# Fitting a nanobody to a patch of charged and nonpolar side chains

Arginine and lysine lie beside aromatic and aliphatic side chains at this site, spread over strands and loops. Covering nonpolar surface is generally favorable, but taking water away from a charge is costly, and a binder here has to manage both. The target is the UPF0235 protein MNODULE_06625 from Nitrospirota, and the binder is a nanobody. All structures and binding effects come from computation, not measurement, and may be mistaken.

Target sequence: MESPFRPYKSGALLHLRVTPNASRDSIEGCVMGMLRLKLRAIPAEGTANAACIRYLSKLFSLPKSRLEIVRGEKFREKWIWFKEVDQSVLNQQLDKILQAAE

Starting nanobody: EVQLVESGGGLVQPGGSLRLSCTASGMTIDDYNLGWYRQAPGNQRELAATIYDDGSTYYADSVKGRFTISRDKNTVYLQMNSLKPEDTAVYYCHLWYFTDYSRIAEYWGQGTQVTVSS

This is the structural model for those sequences.
Amino acid sequence: MESPFRPYKSGALLHLRVTPNASRDSIEGCVMGMLRLKLRAIPAEGTANAACIRYLSKLFSLPKSRLEIVRGEKFREKWIWFKEVDQSVLNQQLDKILQAAE
Amino acid sequence: EVQLVESGGGLVQPGGSLRLSCTASGMTIDDYNLGWYRQAPGNQRELAATIYDDGSTYYADSVKGRFTISRDKNTVYLQMNSLKPEDTAVYYCHLWYFTDYSRIAEYWGQGTQVTVSS
């Protein structure tokens, strides 16, 4: 499986596609190196982004301050910087998260 | 069209040094992220070092303290000191940056062989 994480500075960048206004927050898998999420949040500017950061923070057990949207603030396709954490750790966490969701 | 040309590879004894160069044609590289990946036979390509658009650097643990990445104008360099047989690999120059919106442009060199053997 191609990882949606790539190395970036002291951490990694996550390539992400968000579908807002869903019935529940869920992780939908990884396709072609892009992680897909569904979020309950309405697609109002700022609301979906805050929900995205909150959901990822919970999923990866990292403080929200360690997560920053660096591209795609107004688009469904986003790049999120996971600060001060190795890509290898994030890949292992993601594998567990995806297995648990199945 | 951006083209990346690597040079500086070769055969060197353990403990030796090499300096890799990668020149980007067709553009200045000031605003880009530049790195060196390497691939040993039978292994996946792995990141060795990167210099980012803001000047900050990253080194894999396996090369920290021995490799130094730098750039000047349209050329990125990798100074490799205290070379070990484990450093034997094809080294690829990598350039990437965010374009408009959420897209990435990336470019790879053709690779230059580094062999560390007695």

Numbering runs sequentially along each chain rather than following an antibody scheme. Every substitution is in the binder, and each variant is made from and compared with the template, the best design so far.

## The binding loops and their target partners

What happens with Tyr52Trp in CDR2, plus Thr99Trp and Ser102Leu in CDR3?

Prediction: The modelled interaction gets far weaker, with no reliable placement of the binder. In the template, Tyr52 lies against target Tyr8 and Lys9, Thr99 grazes target Arg71, and Ser102 hydrogen-bonds to the backbone of target Glu77. All the replacements are bulkier, so crowding is plausible, but none can be singled out.

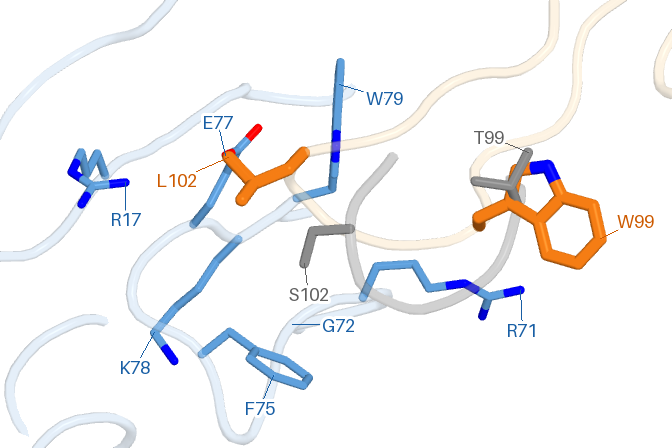
Ser102Leu and Thr99Trp laid onto the template's pose near target Arg71, Glu77 and Trp79, with old side chains gray, new ones orange and target residues blue. In every panel, a dashed line is a polar contact in that particular model; the text counts only contacts that most of the models share.

What does His94Tyr do at the base of CDR3?

Prediction: It is harmless, and the template stays. His94 has no lasting target contact, whereas tyrosine hydrogen-bonds to target Arg6. That arginine already pairs with binder Glu106, so another partner may add little.

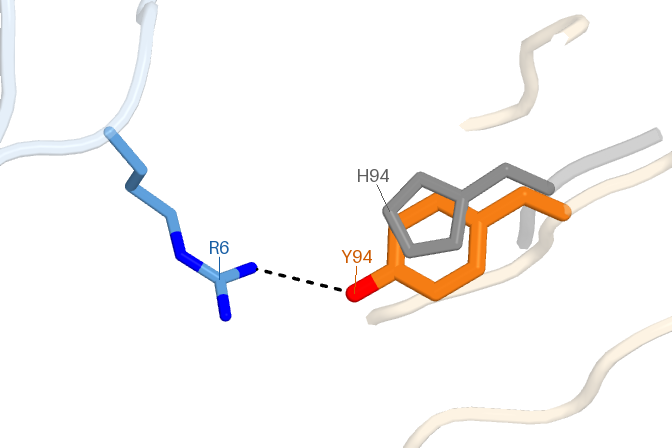
His94Tyr with target Arg6.

How do Asp54Lys in CDR2 and Phe98Gly in CDR3 fare together?

Prediction: They are very harmful, leaving no dependable model of the complex. Asp54 forms a salt bridge with target Lys9, which a lysine would repel. Phe98 covers target Leu13, Val70, Arg71 and Trp79, which glycine cannot do. Either change could be responsible.

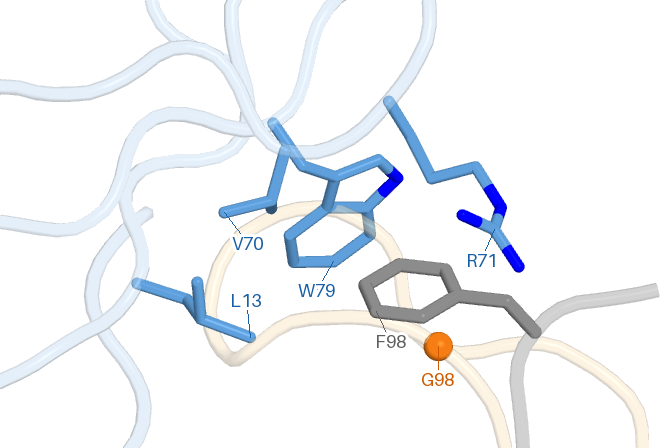
Phe98Gly laid onto the template's pose, with target Leu13, Val70, Arg71 and Trp79.

What about Tyr101Leu in CDR3?

Prediction: Modelled binding hardly changes, so the template is retained. Tyr101 rests on target Phe75, while leucine finds no stable partner, and binder Ile104 gains contact with target Arg6. The aromatic pairing appears dispensable.

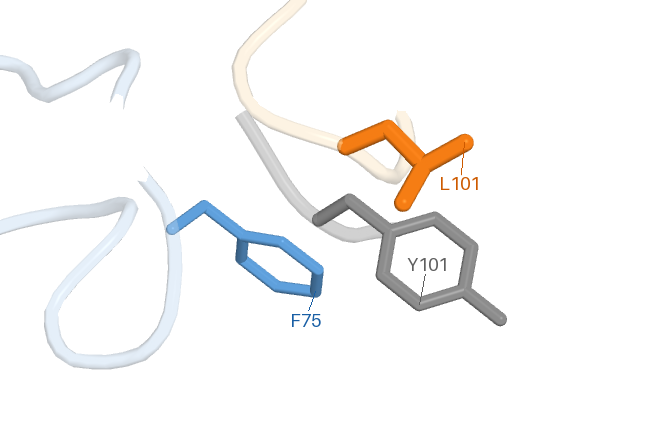
Tyr101Leu with target Phe75.

## Around the target's Tyr8 and Lys9, and across to Glu77

What follows from Asn33His in CDR1?

Prediction: The modelled interaction gets stronger, and this variant becomes the template. Asn33 makes no consistent contact, and histidine only brushes target Tyr8. However, binder Asp53 gains a salt bridge with target Lys9, and binder Tyr58 meets target Pro7. The benefit may therefore be indirect, through better seating of CDR2.

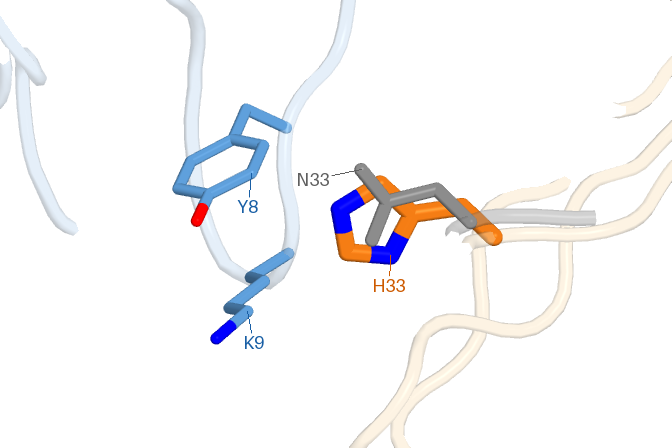
Asn33His with target Tyr8 and Lys9.

How does the template respond to Ser56Phe and Tyr58Gln in CDR2, with Ser102Asp?

Prediction: Binding is expected to be much weaker, and no trustworthy pose emerges. Phenylalanine adds bulk where Ser56 skims target Lys9, glutamine removes the ring lying on target Pro7, and aspartate puts a negative charge near target Glu77. Their effects cannot be separated here.

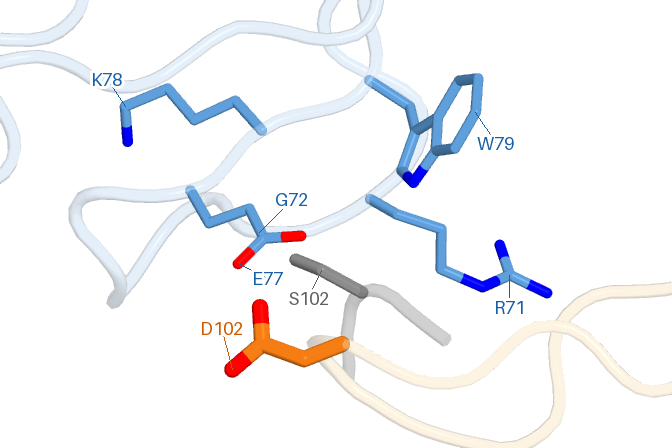
Ser102Asp laid onto the template's pose, with target Arg71, Glu77 and Trp79.

What if Ser102Asp is paired with Tyr101Ser?

Prediction: The pair is harmless but is not carried forward. Position 101 loses target Phe75. Asp102 gives up serine's contacts with target Glu77 and Trp79, instead forming a salt bridge with Arg71 and a hydrogen bond to the Gly72 backbone. Since aspartate can be accommodated, suspicion for the preceding result shifts toward the CDR2 substitutions.

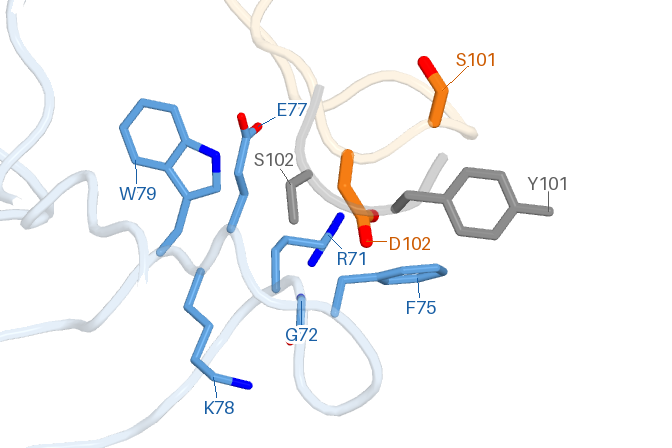
Ser102Asp and Tyr101Ser with target Arg71, Gly72, Phe75 and Glu77.

And Tyr101Ile with Ser102Gly?

Prediction: Here the modelled interaction gets weaker. Ile101 makes no sustained contact, Gly102 trades serine's hydrogen bonds for glancing contact with target Arg71 and Trp79, and binder Tyr58 leaves target Pro7. These losses may add up, though neither substitution is isolated.

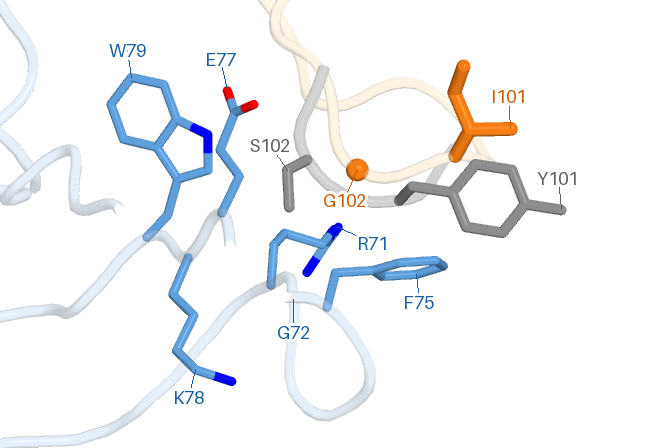
Ser102Gly and Tyr101Ile with target Arg71, Phe75, Glu77 and Trp79.

## The charged residues and the surface between them

What is the effect of Tyr52Met with Glu106Gln in CDR3?

Prediction: The effect is strongly harmful, and the binder cannot be placed with confidence. In this template, Tyr52 hydrogen-bonds to the backbone of target Pro7 and Tyr8, and Glu106 pairs with target Arg6. Methionine lacks the hydroxyl and glutamine lacks the charge, so either loss could matter.

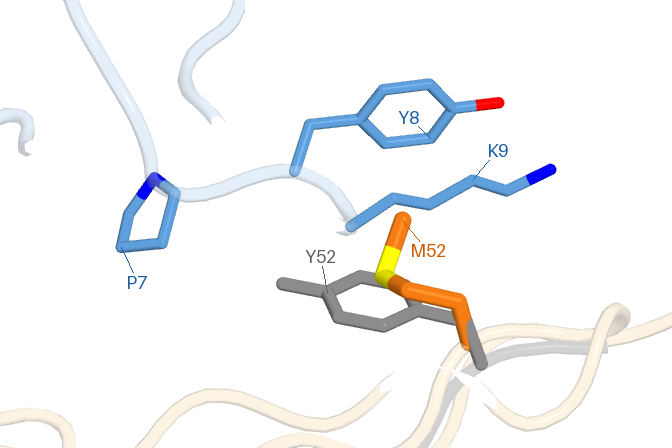
Tyr52Met laid onto the template's pose, with target Pro7, Tyr8 and Lys9.

How does Ser102Arg compare?

Prediction: It comes out about level, leaving the template in place. Arginine replaces serine's hydrogen bond to target Glu77 with a salt bridge and keeps the backbone bond to Trp79, while binder Tyr58 loses target Pro7. With oppositely charged neighbors in Arg71 and Glu77, position 102 seems to accept either charge.

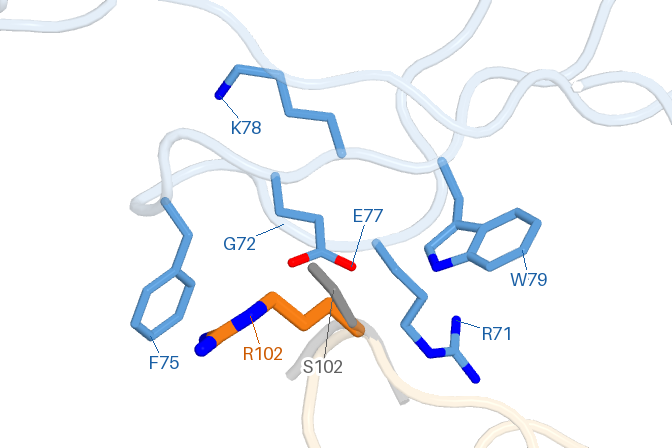
Ser102Arg with target Arg71, Glu77 and Trp79.

What does Phe98Asp do?

Prediction: The modelled interaction gets far weaker, with no convincing bound arrangement. Phe98 sits on a largely nonpolar patch formed by target Leu13, Val70, Arg71 and Trp79. Aspartate probably covers too little of it and is costly to bury, despite the nearby arginine. Lost coverage would also fit the earlier Phe98Gly variant.

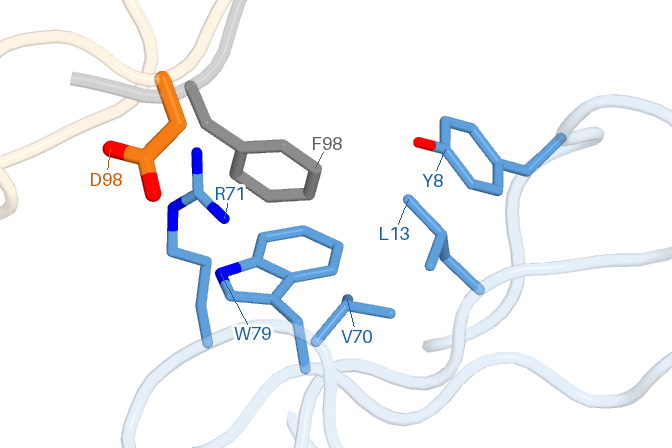
Phe98Asp laid onto the template's pose, with target Tyr8, Leu13, Val70, Arg71 and Trp79.

What comes of Asp53Gly in CDR2 with Glu106Pro?

Prediction: Expected binding drops sharply, and the pose becomes uncertain. The substitutions remove the acids that pair with target Lys9 and Arg6, respectively. Proline may also distort CDR3, so charge need not be the whole cause.

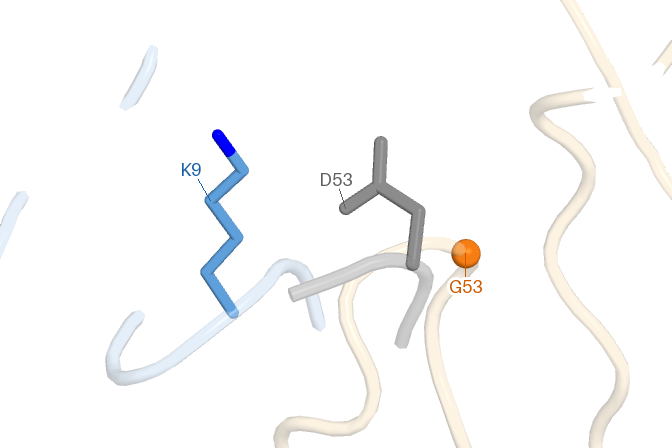
Asp53Gly with target Lys9.

What about Ser102Gly with Glu106Asp?

Prediction: These are harmless overall, and the template is unchanged. Asp106 preserves the salt bridge to target Arg6, which binder Ile104 now touches too. Gly102 loses target Glu77 but keeps the backbone bond to Trp79. Binder Asp53, Tyr58 and Tyr101 lose their contacts with target Lys9, Pro7 and Phe75, so these appear less important than an acid at 106 may be.

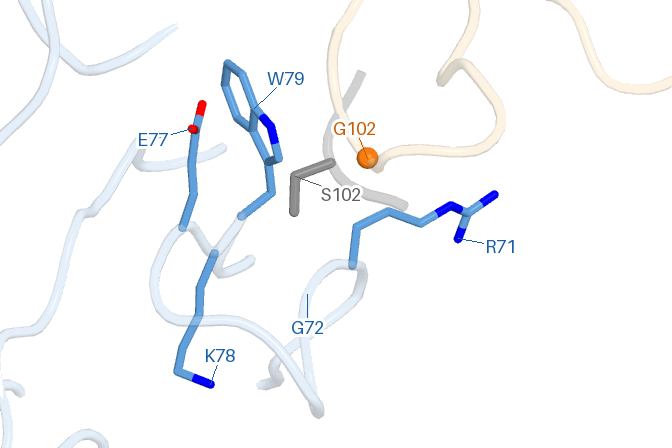
Ser102Gly with target Arg71, Glu77 and Trp79.

How do Thr99Glu and Ile104Tyr in CDR3 fare?

Prediction: This combination is very harmful. Glu99 loses threonine's light touch on target Arg71 and forms no salt bridge. Tyr104 keeps isoleucine's contact with target Trp79 and adds a hydrogen bond to Arg6. The contacts do not explain so large a decline.

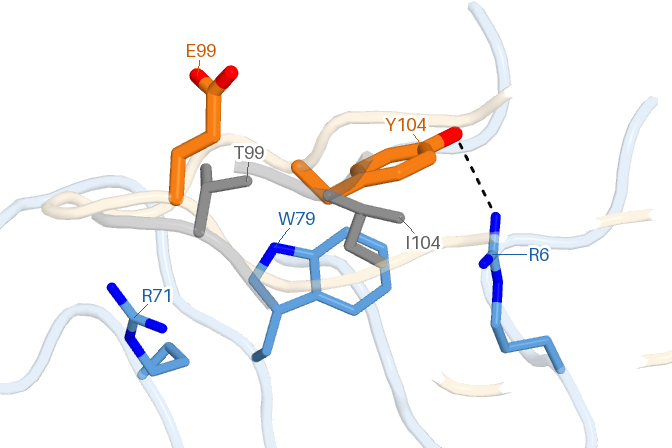
Ile104Tyr and Thr99Glu with target Arg6, Arg71 and Trp79.

## The binder's aromatic side chains

What happens with Trp96Met in CDR3?

Prediction: The modelled interaction weakens. Trp96 spans target Arg6, Tyr8 and Leu13, whereas methionine just reaches Arg6. Binder Thr99 gains a backbone hydrogen bond to target Arg71, apparently too little to replace the broad, flat ring.

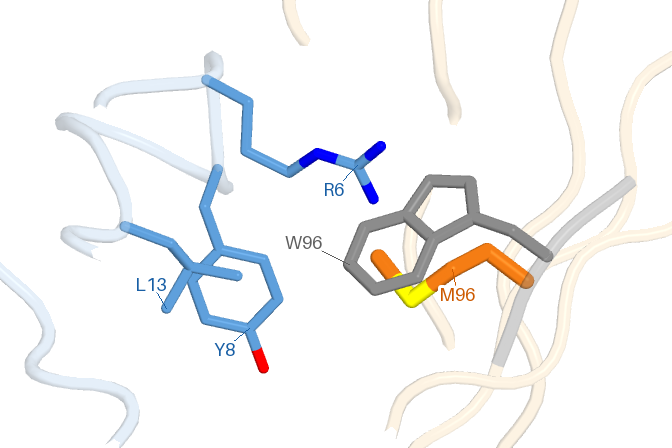
Trp96Met with target Arg6, Tyr8 and Leu13.

What results from Tyr58His, Tyr101Ser and Ser102Tyr together?

Prediction: The set is helpful and gives a new template. His58 keeps a ring against target Pro7. Ser101 still touches target Phe75 and adds a backbone-to-backbone hydrogen bond with Gly72. Tyr102 loses serine's hydrogen bond to target Glu77 but lies against both Phe75 and Glu77, retaining the backbone bond to Trp79. The credit belongs to the combination.

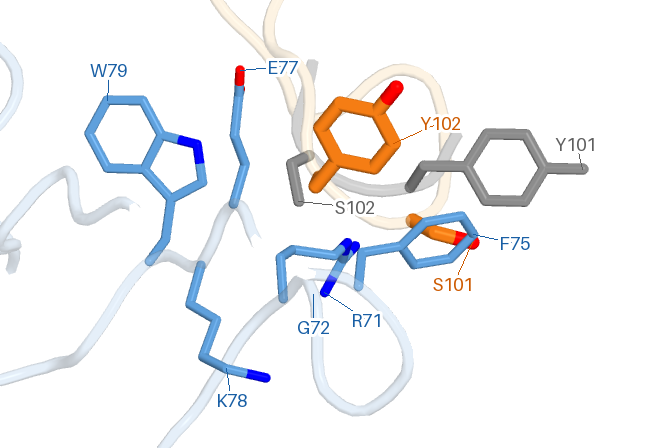
Ser102Tyr and Tyr101Ser with target Gly72, Phe75, Glu77 and Trp79.

What do Tyr52Ser and Tyr102Gly do to this template?

Prediction: Modelled binding gets stronger, and both are carried forward. Ser52 gives up tyrosine's packing and its hydrogen bond to target Pro7, but keeps one to the Lys9 backbone. Gly102 loses Tyr102's contacts, only skimming target Arg71 and Trp79. Binder Ser56 now rests against target Lys9 and His58 bonds to the Gly11 backbone, although Asp54 loses its salt bridge. A smaller residue at 52 may let CDR2 settle closer, but the pair is not separated.

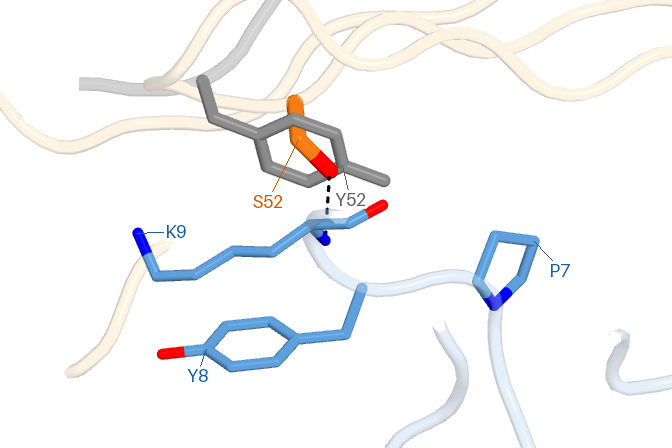
Tyr52Ser with target Pro7, Tyr8 and Lys9.

## What this target wants from a binder

The best design carries Asn33His, Tyr52Ser, Tyr58His, Tyr101Ser and Ser102Gly. It has a confidently modelled interface and is predicted to bind far better than the starting nanobody.

Final sequence: EVQLVESGGGLVQPGGSLRLSCTASGMTIDDYHLGWYRQAPGNQRELAATISDDGSTHYADSVKGRFTISRDKNTVYLQMNSLKPEDTAVYYCHLWYFTDSGRIAEYWGQGTQVTVSS

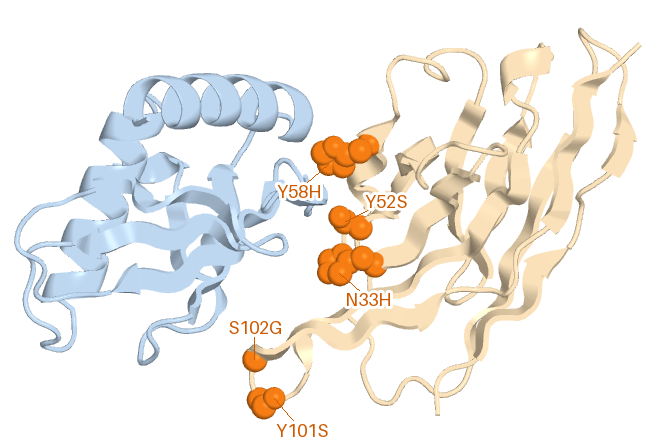
The whole final complex, with the target pale blue, the binder pale orange and side chains that differ from the start as orange spheres.

The predictions favor large aromatics at binder positions 96 and 98, where tryptophan and phenylalanine cover the surface around target Tyr8, Leu13, Val70 and Trp79. Binder Ile104 also lies against Trp79, and an acid at 106, glutamate or aspartate, pairs with target Arg6.

Along the target's Pro7 to Gly11 stretch, the favored design uses compact polar residues. Binder His33 meets Tyr8, Ser52 bonds to the Lys9 backbone, Asp53 pairs with its charge, and Asp54 and Ser56 sit against it. His58 joins framework Leu47 on Pro7 and hydrogen-bonds to target Lys9, Gly11 and Asp86. Binder positions 101 and 102 accept varied side chains, though not every combination.

The clearest things to avoid are replacing Phe98 with a small or charged residue and giving up the ring of Trp96. Neutralizing position 106, putting a positive charge or extra bulk near target Lys9, and pairing Glu99 with Tyr104 are also disfavored, though that evidence comes only from combined substitutions.